# Shaping an antibody Fv against an SseB N-terminal domain protein

The target was an SseB protein N-terminal domain-containing protein from Leucobacter komagatae, possibly a single domain of it.

Target sequence: MIPPVLYLPMRMSDDGTSGADLRELPDGRRALLAYTALDRLALQCGEEQPWSLVGIEALAELKSEHKFDVVAFDPEIAPQLRVGGKLL

Starting Fv, heavy and light variable domains: VH: QVQLQQSAAELARPGASVKMSCKASGYGAKIANIHWVKQRPGQGLEWIGYIYLNTGFTEYNQNFKDKTTLTADKSSSTAYMQLNSLTSEDSAVYYCARTRPTLSMAYWGQGTLVTVSA VL: DIVLTQSPASLAVSLGQRATISCRASESVKGEYFQYLNWFQQTPGQPPKLLIYGGSKLESGVPARFSGSGSGTDFSLNIHPMEEDDTAMYFCQQSHEVPWTFGGGTKLEIK

In silico complex, binder last:
């Protein structure tokens, strides 16, 4: 069962704007990374990773606003994709 | 550089309300998770609750749910805390703090002193 | 609510010696991957300063003479060697469950 809230790693731009971290999968699909617990986000993305909390109901709206194909729940992140405690 | 700047000290009468601010700046400020902590003179620390600046999501310590209201202004990266129906028990320093994904309060504002006197 | 009990309430330690402060939680503060037990230092007129997070992890910029240990419900903060600047109040704090709670504090001073 998916919890009522999700933790999303956020990508910060140089100008201070932010957006959800989207990743391209090997098959070419774009994935929204989402974690069901914040400690899972901290483990996989890093202890310095900016994040936001969203309600599960917001996923449909996010999909209509952002170009992603799937949601990856609690994905494992390879260590080489992290630098300085956050996603590359 | 991550910083939290709090509003100036407040002097109020019993029964009044005060609203204080906590402005976040630096890396990730617009999406920060802001916690509020109370410290009465010569006493320990009490956690009040938190707010996510970009979504407005909150959670409160039950002991403060009827005393406090947490709000946010996303565009200015500012969190607000309003204290209602002030009594002498509300005289304290109120801190805001920002967490990392480890749920550790790594960054603190300088505190806002609230003094309630007749 | 998780109650944190610190001991001792007050401690005097000679320069260069070891100070040990304990914190006992009424329920486990251990999550799936992290322990949600933090240690803070506070000097008068200043906000709390994070020293140790995750039970034993040293916050960036904090001297290595500070260390944390323990698991589940029993935790300790160690300061060795004790220096003059370490005179302060020390608090443990749990972020495992809402409401987040603090220990009652330990006043540490030079003997």
């Amino acid at each position: 069962m998916i919890p009522p809230v999700l933790y999303l790693p956020m990508r910060m731009s140089d100008d201070g704007t932010s957006g959800a971290d989207l990743r391209e999968l090997p098959d070419g699909r774009r994935a929204l990374l989402a974690y069901t617990a914040l400690d899972r986000l901290a483990l996989q993305c890093g202890e310095e990773q900016p994040w936001s909390l969203v309600g599960i109901e917001a996923l449909a709206e996010l999909k209509s606003e952002h170009k992603f194909d799937v949601v990856a729940f609690d994905p494992e992140i390879a260590p080489q994709l992290r630098v300085g405690g956050k996603l590359l | 550089q991550v910083q939290l700047q709090q509003s100036a000290a407040e002097l109020a009468r019993p029964g009044a309300s005060v609203k204080m601010s906590c402005k976040a700046s630096g890396y990730g400020a617009k999406i920060a998770n802001i916690h509020w902590v109370k410290q009465r003179p010569g006493q320990g620390l009490e956690w009040i609750g938190y707010i996510y600046l970009n979504t407005g999501f909150t959670e409160y310590n039950q002991n403060f749910k009827d005393k406090t209201t947490l709000t946010a202004d996303k565009s200015s990266s500012t969190a607000y805390m309003q204290l209602n129906s002030l009594t002498s028990e509300d005289s304290a320093v109120y801190y805001c703090a920002r967490t990392r994904p480890t749920l550790s309060m790594a960054y603190w504002g300088q505190g806002t002193l609230v003094t309630v006197s007749a | 609510d998780i109650v944190l009990t610190q001991s001792p309430a007050s401690l005097a330690v000679s320069l260069g010696q070891r100070a040990t402060i304990s914190c006992r939680a009424s329920e486990s503060v251990k999550g799936e991957y992290f322990q949600y037990l933090n240690w803070f230092q506070q000097t008068p007129g200043q906000p709390p300063k994070l020293l140790i997070y995750g039970g034993s992890k040293l916050e960036s910029g904090v001297p290595a003479r500070f260390s944390g240990s323990g698991s589940g419900t029993d935790f300790s903060l160690n300061i060795h060697p004790m220096e003059e600047d370490d005179t302060a109040m020390y608090f443990c704090q749990q972020s495992h469950e809402v409401p987040w709670t603090f220990g009652g504090g330990t006043k540490l001073e030079i003997k």

The site spanned a target helix from L38 to L43, a loop containing E47, E48 and P50, a strand from W51 to G55, and nearby M10 and M12. The heavy chain covered the strand and methionines, the light chain faced the helix, and both reached the loop. Numbering is sequential along each chain, with antibody residues marked heavy or light. All structures and outcomes here came from computation, not from experiment.

## Trial 1

The first swap was heavy T55L, in CDR-H2, where threonine had hydrogen-bonded to the backbone of target L53. The variant underperformed the starting design by a wide margin in silico, and no reliable binding pose emerged. Leucine has no hydroxyl, so it probably forfeited that bond while adding bulk beside the strand.

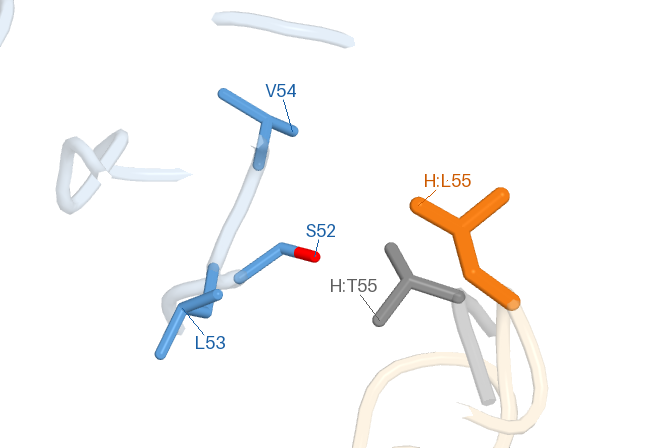
Heavy T55L laid onto the earlier pose near target S52, L53 and V54, with the old side chain gray, the new one orange and target residues blue. Only one of the repeated predictions is pictured each time, with dashes for its possible hydrogen bonds; a bond that most other predictions lack is treated as absent in the text.

## Trial 2

Heavy L103I altered a CDR-H3 leucine that rested against target L38. In silico it fell far short of the starting design and could not be placed with confidence. Isoleucine is just as hydrophobic but branches closer to the backbone, which suggests that shape mattered here.

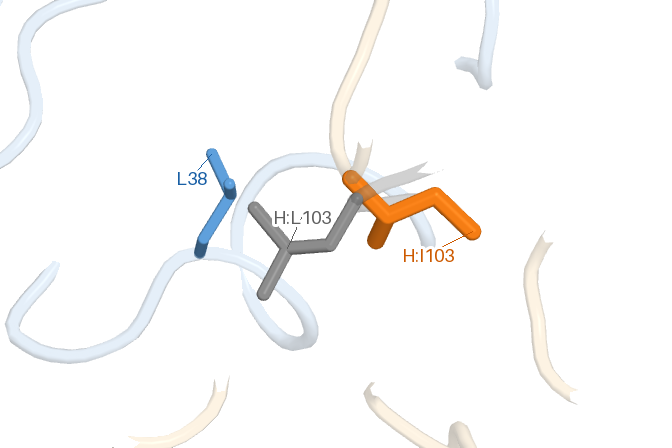
Heavy L103I beside target L38.

## Trial 3

Heavy N54R, light F34M and light Y53R came together. Heavy N54 had hydrogen-bonded to target S52, light F34 had lain against target D39, A42 and L43, and framework residue light Y53 had touched and hydrogen-bonded to target E47.

The combination badly underperformed in silico, leaving its pose uncertain. With three established contacts altered at once, no single swap could be blamed.

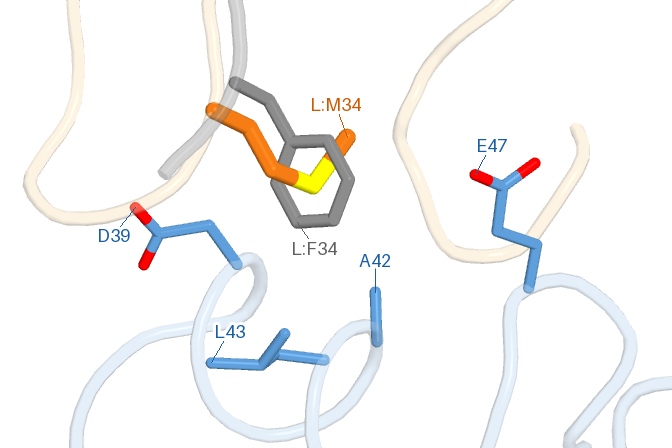
Light F34M with target D39, A42, L43 and E47.

## Trial 4

Light F34V changed only the CDR-L1 phenylalanine lying across target D39, A42 and L43. This variant also underperformed heavily in silico, with no dependable pose. Valine is probably too short to cover that helix face. Neither replacement tried here kept the ring, hinting that a broad, flat side chain suited it.

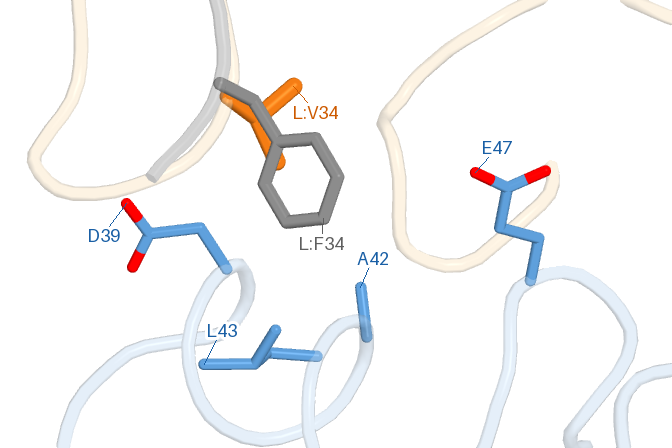
Light F34V with target D39, A42, L43 and E47.

## Trial 5

Heavy G28A added a methyl group in CDR-H1, where glycine had only grazed target M12. It outperformed the starting design in silico and became the current lead.

The alanine nestled against target M12 and P50, plausibly filling a small nonpolar gap and steadying the loop. Elsewhere, heavy P101 reached target Q49 and light E32 gained a backbone hydrogen bond with target D39, while heavy I31 lost touch with target W51.

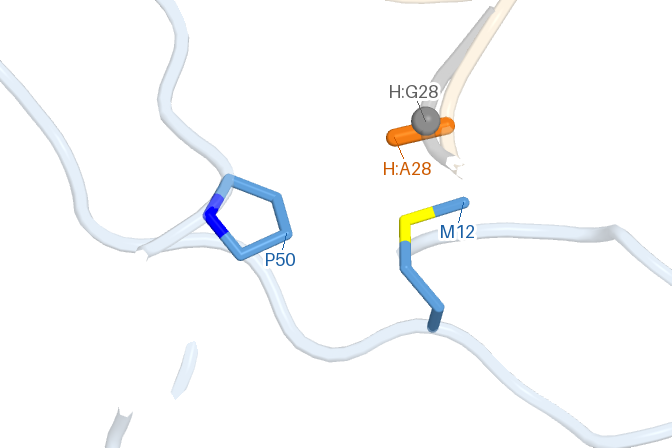
Heavy G28A next to target M12 and P50.

## Trial 6

Next door, heavy Y27R replaced a ring that leaned on target M12, P50 and K86. The result was severe underperformance in silico against the current lead, with no trustworthy pose. Arginine likely covered the methionine and proline poorly, and it would have brought a positive charge near the lysine.

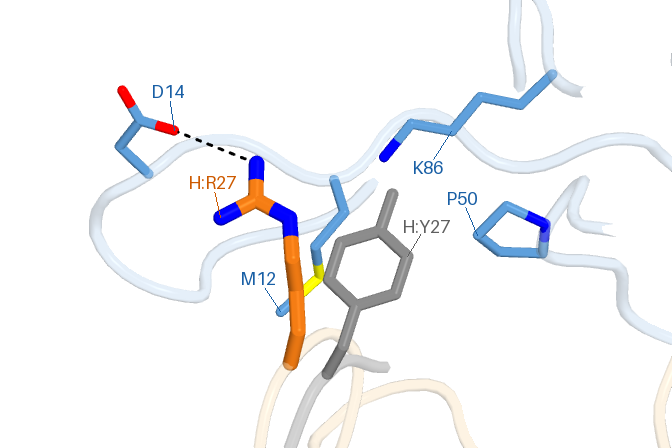
Heavy Y27R among target M12, D14, P50 and K86.

## Trial 7

Light G31Y put a large ring into CDR-L1, where glycine had just brushed target D39. It substantially underperformed the current lead in silico, and the complex could not be modelled reliably. The loop, as it then stood, may not have accommodated the ring, though no contacts were available to test that idea.

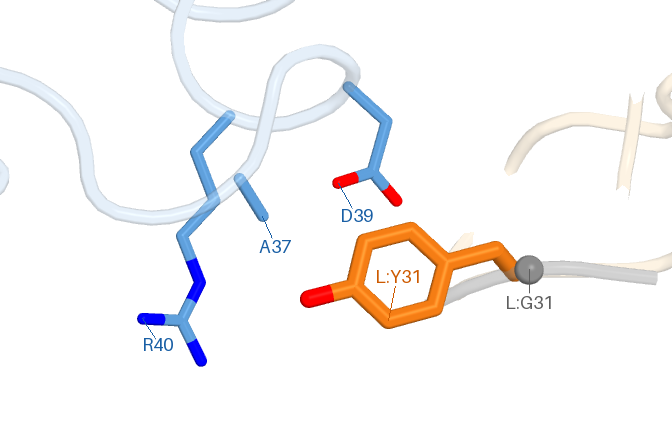
Light G31Y laid onto the earlier pose near target A37, D39 and R40.

## Trial 8

Heavy T99L enlarged a CDR-H3 threonine that made only glancing contact with target W51. In silico the variant trailed the current lead by a long way and lacked a convincing pose. Leucine is ordinarily a good partner for tryptophan, so simple chemistry left this result unexplained.

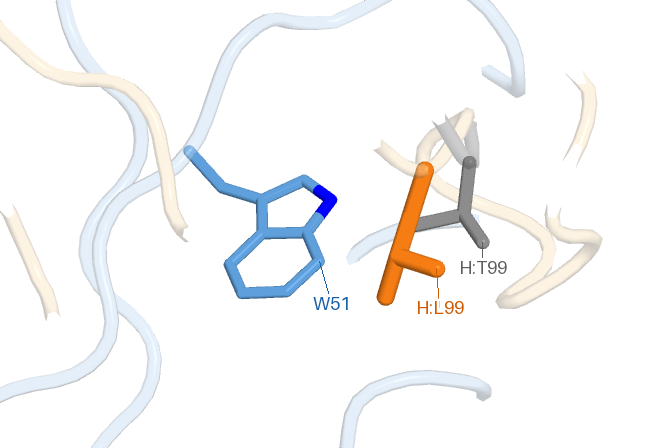
Heavy T99L beside target W51.

## Trial 9

Heavy Y27E placed an acid where tyrosine had touched target M12, P50 and K86. It underperformed the current lead in silico, though less drastically than arginine had.

The glutamate formed a salt bridge with target K86 but gave up target M12 and P50, and heavy P101 slipped away from target Q49. Taken together, the two swaps at this position suggested that nonpolar coverage counted for more than either charge.

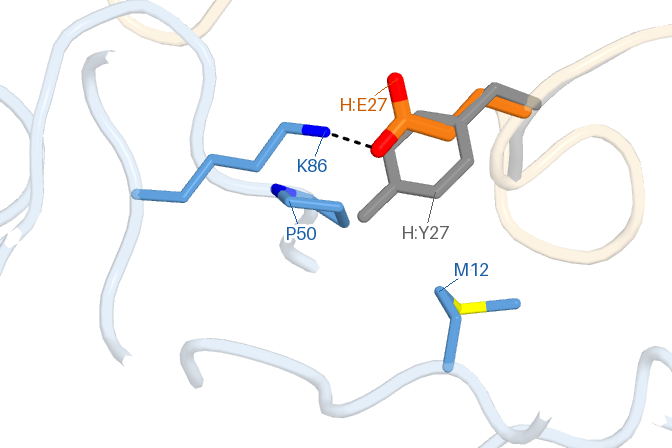
Heavy Y27E with target M12, P50 and K86.

## Trial 10

This trial combined heavy F57I, heavy T99L and light Y36R. Heavy F57, in CDR-H2, had contacted target V5 and L53; heavy T99 had skimmed target W51; and light Y36, in CDR-L1, had rested on target D39.

The trio greatly outperformed the current lead in silico, and all three swaps were carried forward alongside heavy G28A. Heavy I57 settled on target L53 and V54, heavy L99 pressed against target W51, and light R36 formed a salt bridge with target D39. Light E32 and Y33 lost their backbone hydrogen bonds with that aspartate.

Closer hydrophobic fit along the strand and a charged partner for the acid could both have helped, but the credit could not be divided. Heavy T99L had fared poorly alone, so its companions either changed its effect or outweighed it.

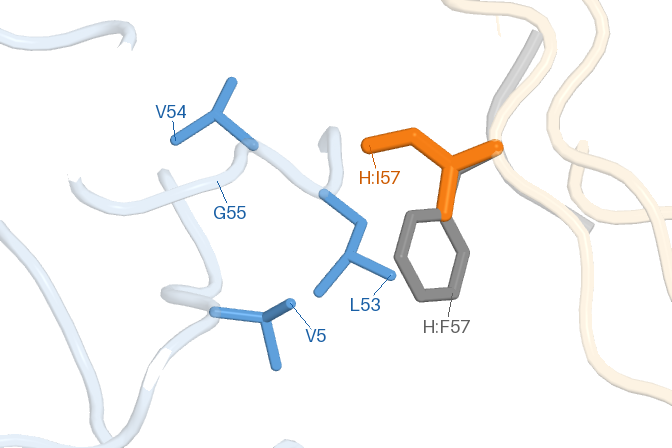
Heavy F57I near target V5, L53, V54 and G55.

## Trial 11

Heavy K30W, heavy Y52H and light Y33N were tried as a group. Heavy K30 had hardly reached target G16, and light Y33 had leaned on target L43. Heavy Y52 had hydrogen-bonded to target W51 and lain along target W51, S52 and L53.

This variant underperformed the current lead sharply in silico, and its placement was unresolved. Shrinking two contacting tyrosines may have stripped away useful surface, although the added tryptophan could also have been responsible.

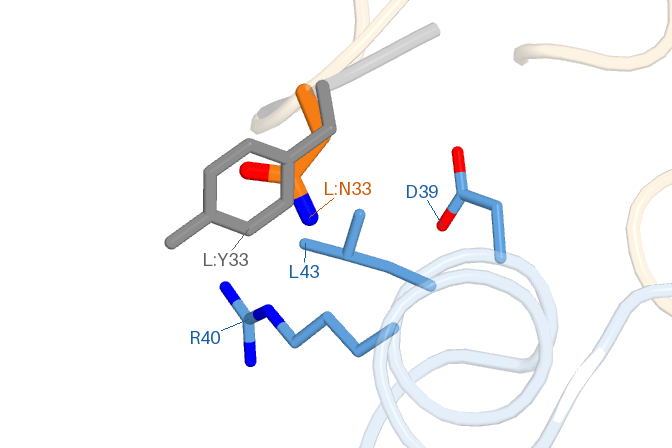
Light Y33N laid onto the earlier pose near target D39, R40 and L43.

## Trial 12

Light G31Y was tried again, now with the swaps of trial 10 in place and the glycine still only skirting target D39. This time it outperformed the current lead in silico and took its place.

The tyrosine lay against target A37 and hydrogen-bonded to target R40. Light F34 also gained contact with target R40, while heavy P101 lost target L41 and light Y33 lost target L43. The ring apparently extended the interface at the start of the helix. The contrast with trial 7 pointed to the changed background, perhaps nearby light R36, though that was not isolated.

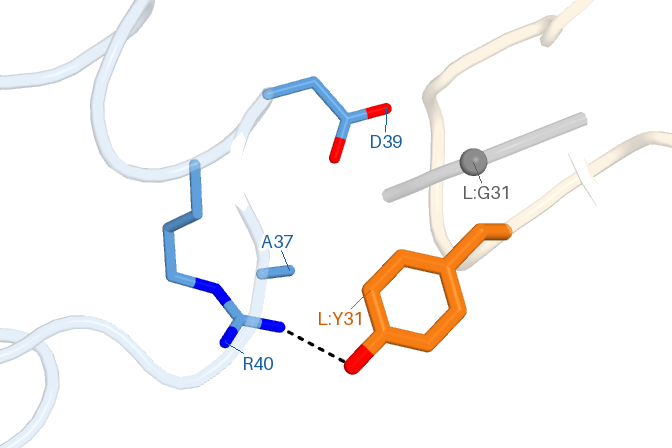
Light G31Y with target A37, D39 and R40.

## Trial 13

Heavy Y50G removed a CDR-H2 ring that had only a marginal contact with target L53. The variant was about level with the current lead in silico and was not kept. Glycine made no lasting contact with the target, so the ring had presumably contributed little to predicted binding.

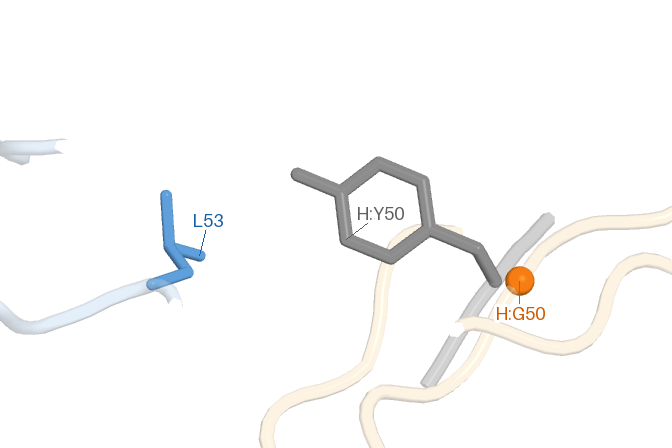
Heavy Y50G near target L53.

## Trial 14

Heavy I31F and heavy P101A were joined by the reversion light Y31G. Heavy I31 had touched target M10, M12 and P50, and heavy P101 had touched target L38, A42, E47 and W51. Light Y31 had engaged target A37 and R40.

In silico the set roughly matched the current lead, which stayed unchanged. Heavy F31 kept both methionines and traded target P50 for S18, heavy A101 lost only target E47, and light G31 merely grazed target D39. Hydrogen bonds appeared from heavy K30 to target S18 and from heavy T55 to the backbone of target L53. Light Y33 picked up target R40, while light F34 lost target R40 and L43. Gains and losses may simply have cancelled.

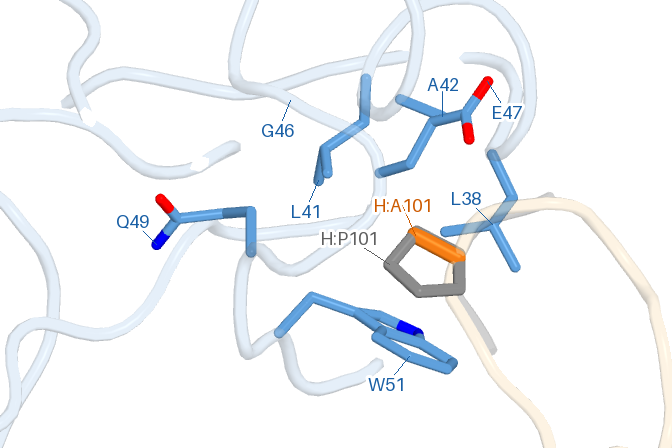
Heavy P101A surrounded by target L38, L41, A42, G46, E47, Q49 and W51.

## Trial 15

The swaps were heavy T102D, light Y31D and light R36K. Heavy T102 had sat against target E47, light Y31 had touched target A37 and hydrogen-bonded to target R40, and light R36 had paired with target D39.

The variant markedly underperformed the current lead in silico, yielding no credible pose. The new aspartates may have been repelled by target E47 and D39, and lysine may not have reproduced the arginine's bridge. These possibilities could not be separated.

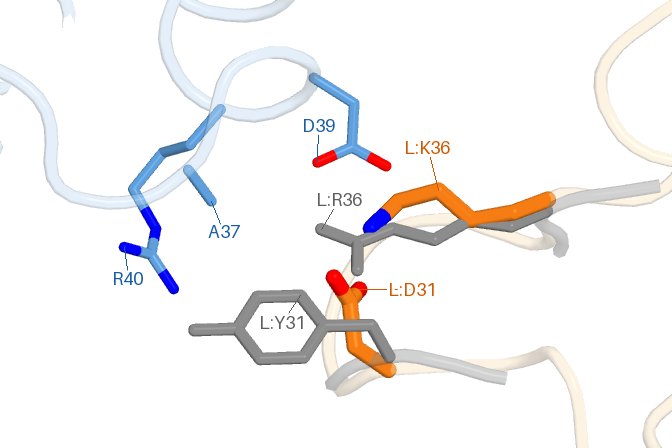
Light Y31D and light R36K laid onto the earlier pose near target A37, D39 and R40.

## The resulting design

The best design was that of trial 12, carrying heavy G28A, F57I and T99L with light G31Y and Y36R. It far outperformed the starting design in silico, and its interface was predicted with confidence.

Final sequences: VH: QVQLQQSAAELARPGASVKMSCKASGYAAKIANIHWVKQRPGQGLEWIGYIYLNTGITEYNQNFKDKTTLTADKSSSTAYMQLNSLTSEDSAVYYCARLRPTLSMAYWGQGTLVTVSA VL: DIVLTQSPASLAVSLGQRATISCRASESVKYEYFQRLNWFQQTPGQPPKLLIYGGSKLESGVPARFSGSGSGTDFSLNIHPMEEDDTAMYFCQQSHEVPWTFGGGTKLEIK

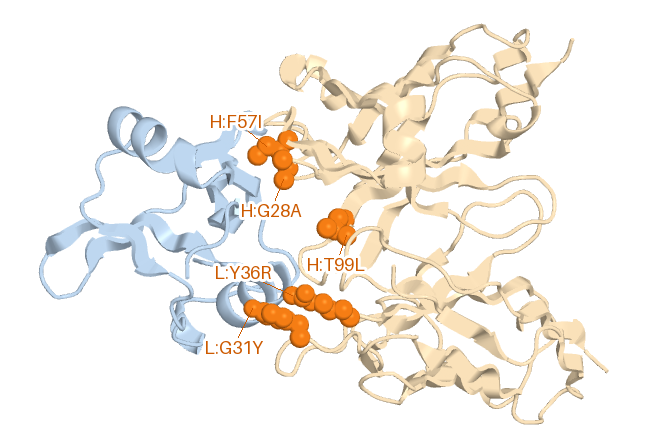
The whole final complex, with the target pale blue, the binder pale orange and side chains that differ from the start as orange spheres.

## What this target wants from a binder

The predictions favored nonpolar coverage of target M10, M12 and P50, using a ring at heavy 27, a small alanine at heavy 28 and a hydrophobe at heavy 31. Along the strand, the best model surrounded target W51, L53 and V54 with heavy N33, Y52, I57, L99 and P101, while heavy N54 hydrogen-bonded to target S52. Heavy 50 could lose its ring with little predicted change.

On the helix, the predictions favored leucine at heavy 103 against target L38 and phenylalanine at light 34 against target L43. Charged target residues had complementary partners: light R36 for D39, light E32 for R40, light K57 and Y53 for E47, and heavy R100 for E48. Several of these contacts were never tested singly.

The computed results argued against either charge at heavy 27, leucine at heavy 55, isoleucine at heavy 103 and valine at light 34, and more tentatively against new acids near target D39 and E47. Tyrosine at light 31 and leucine at heavy 99 appeared in improved designs only alongside heavy I57 and light R36, so the predictions favored keeping these four together.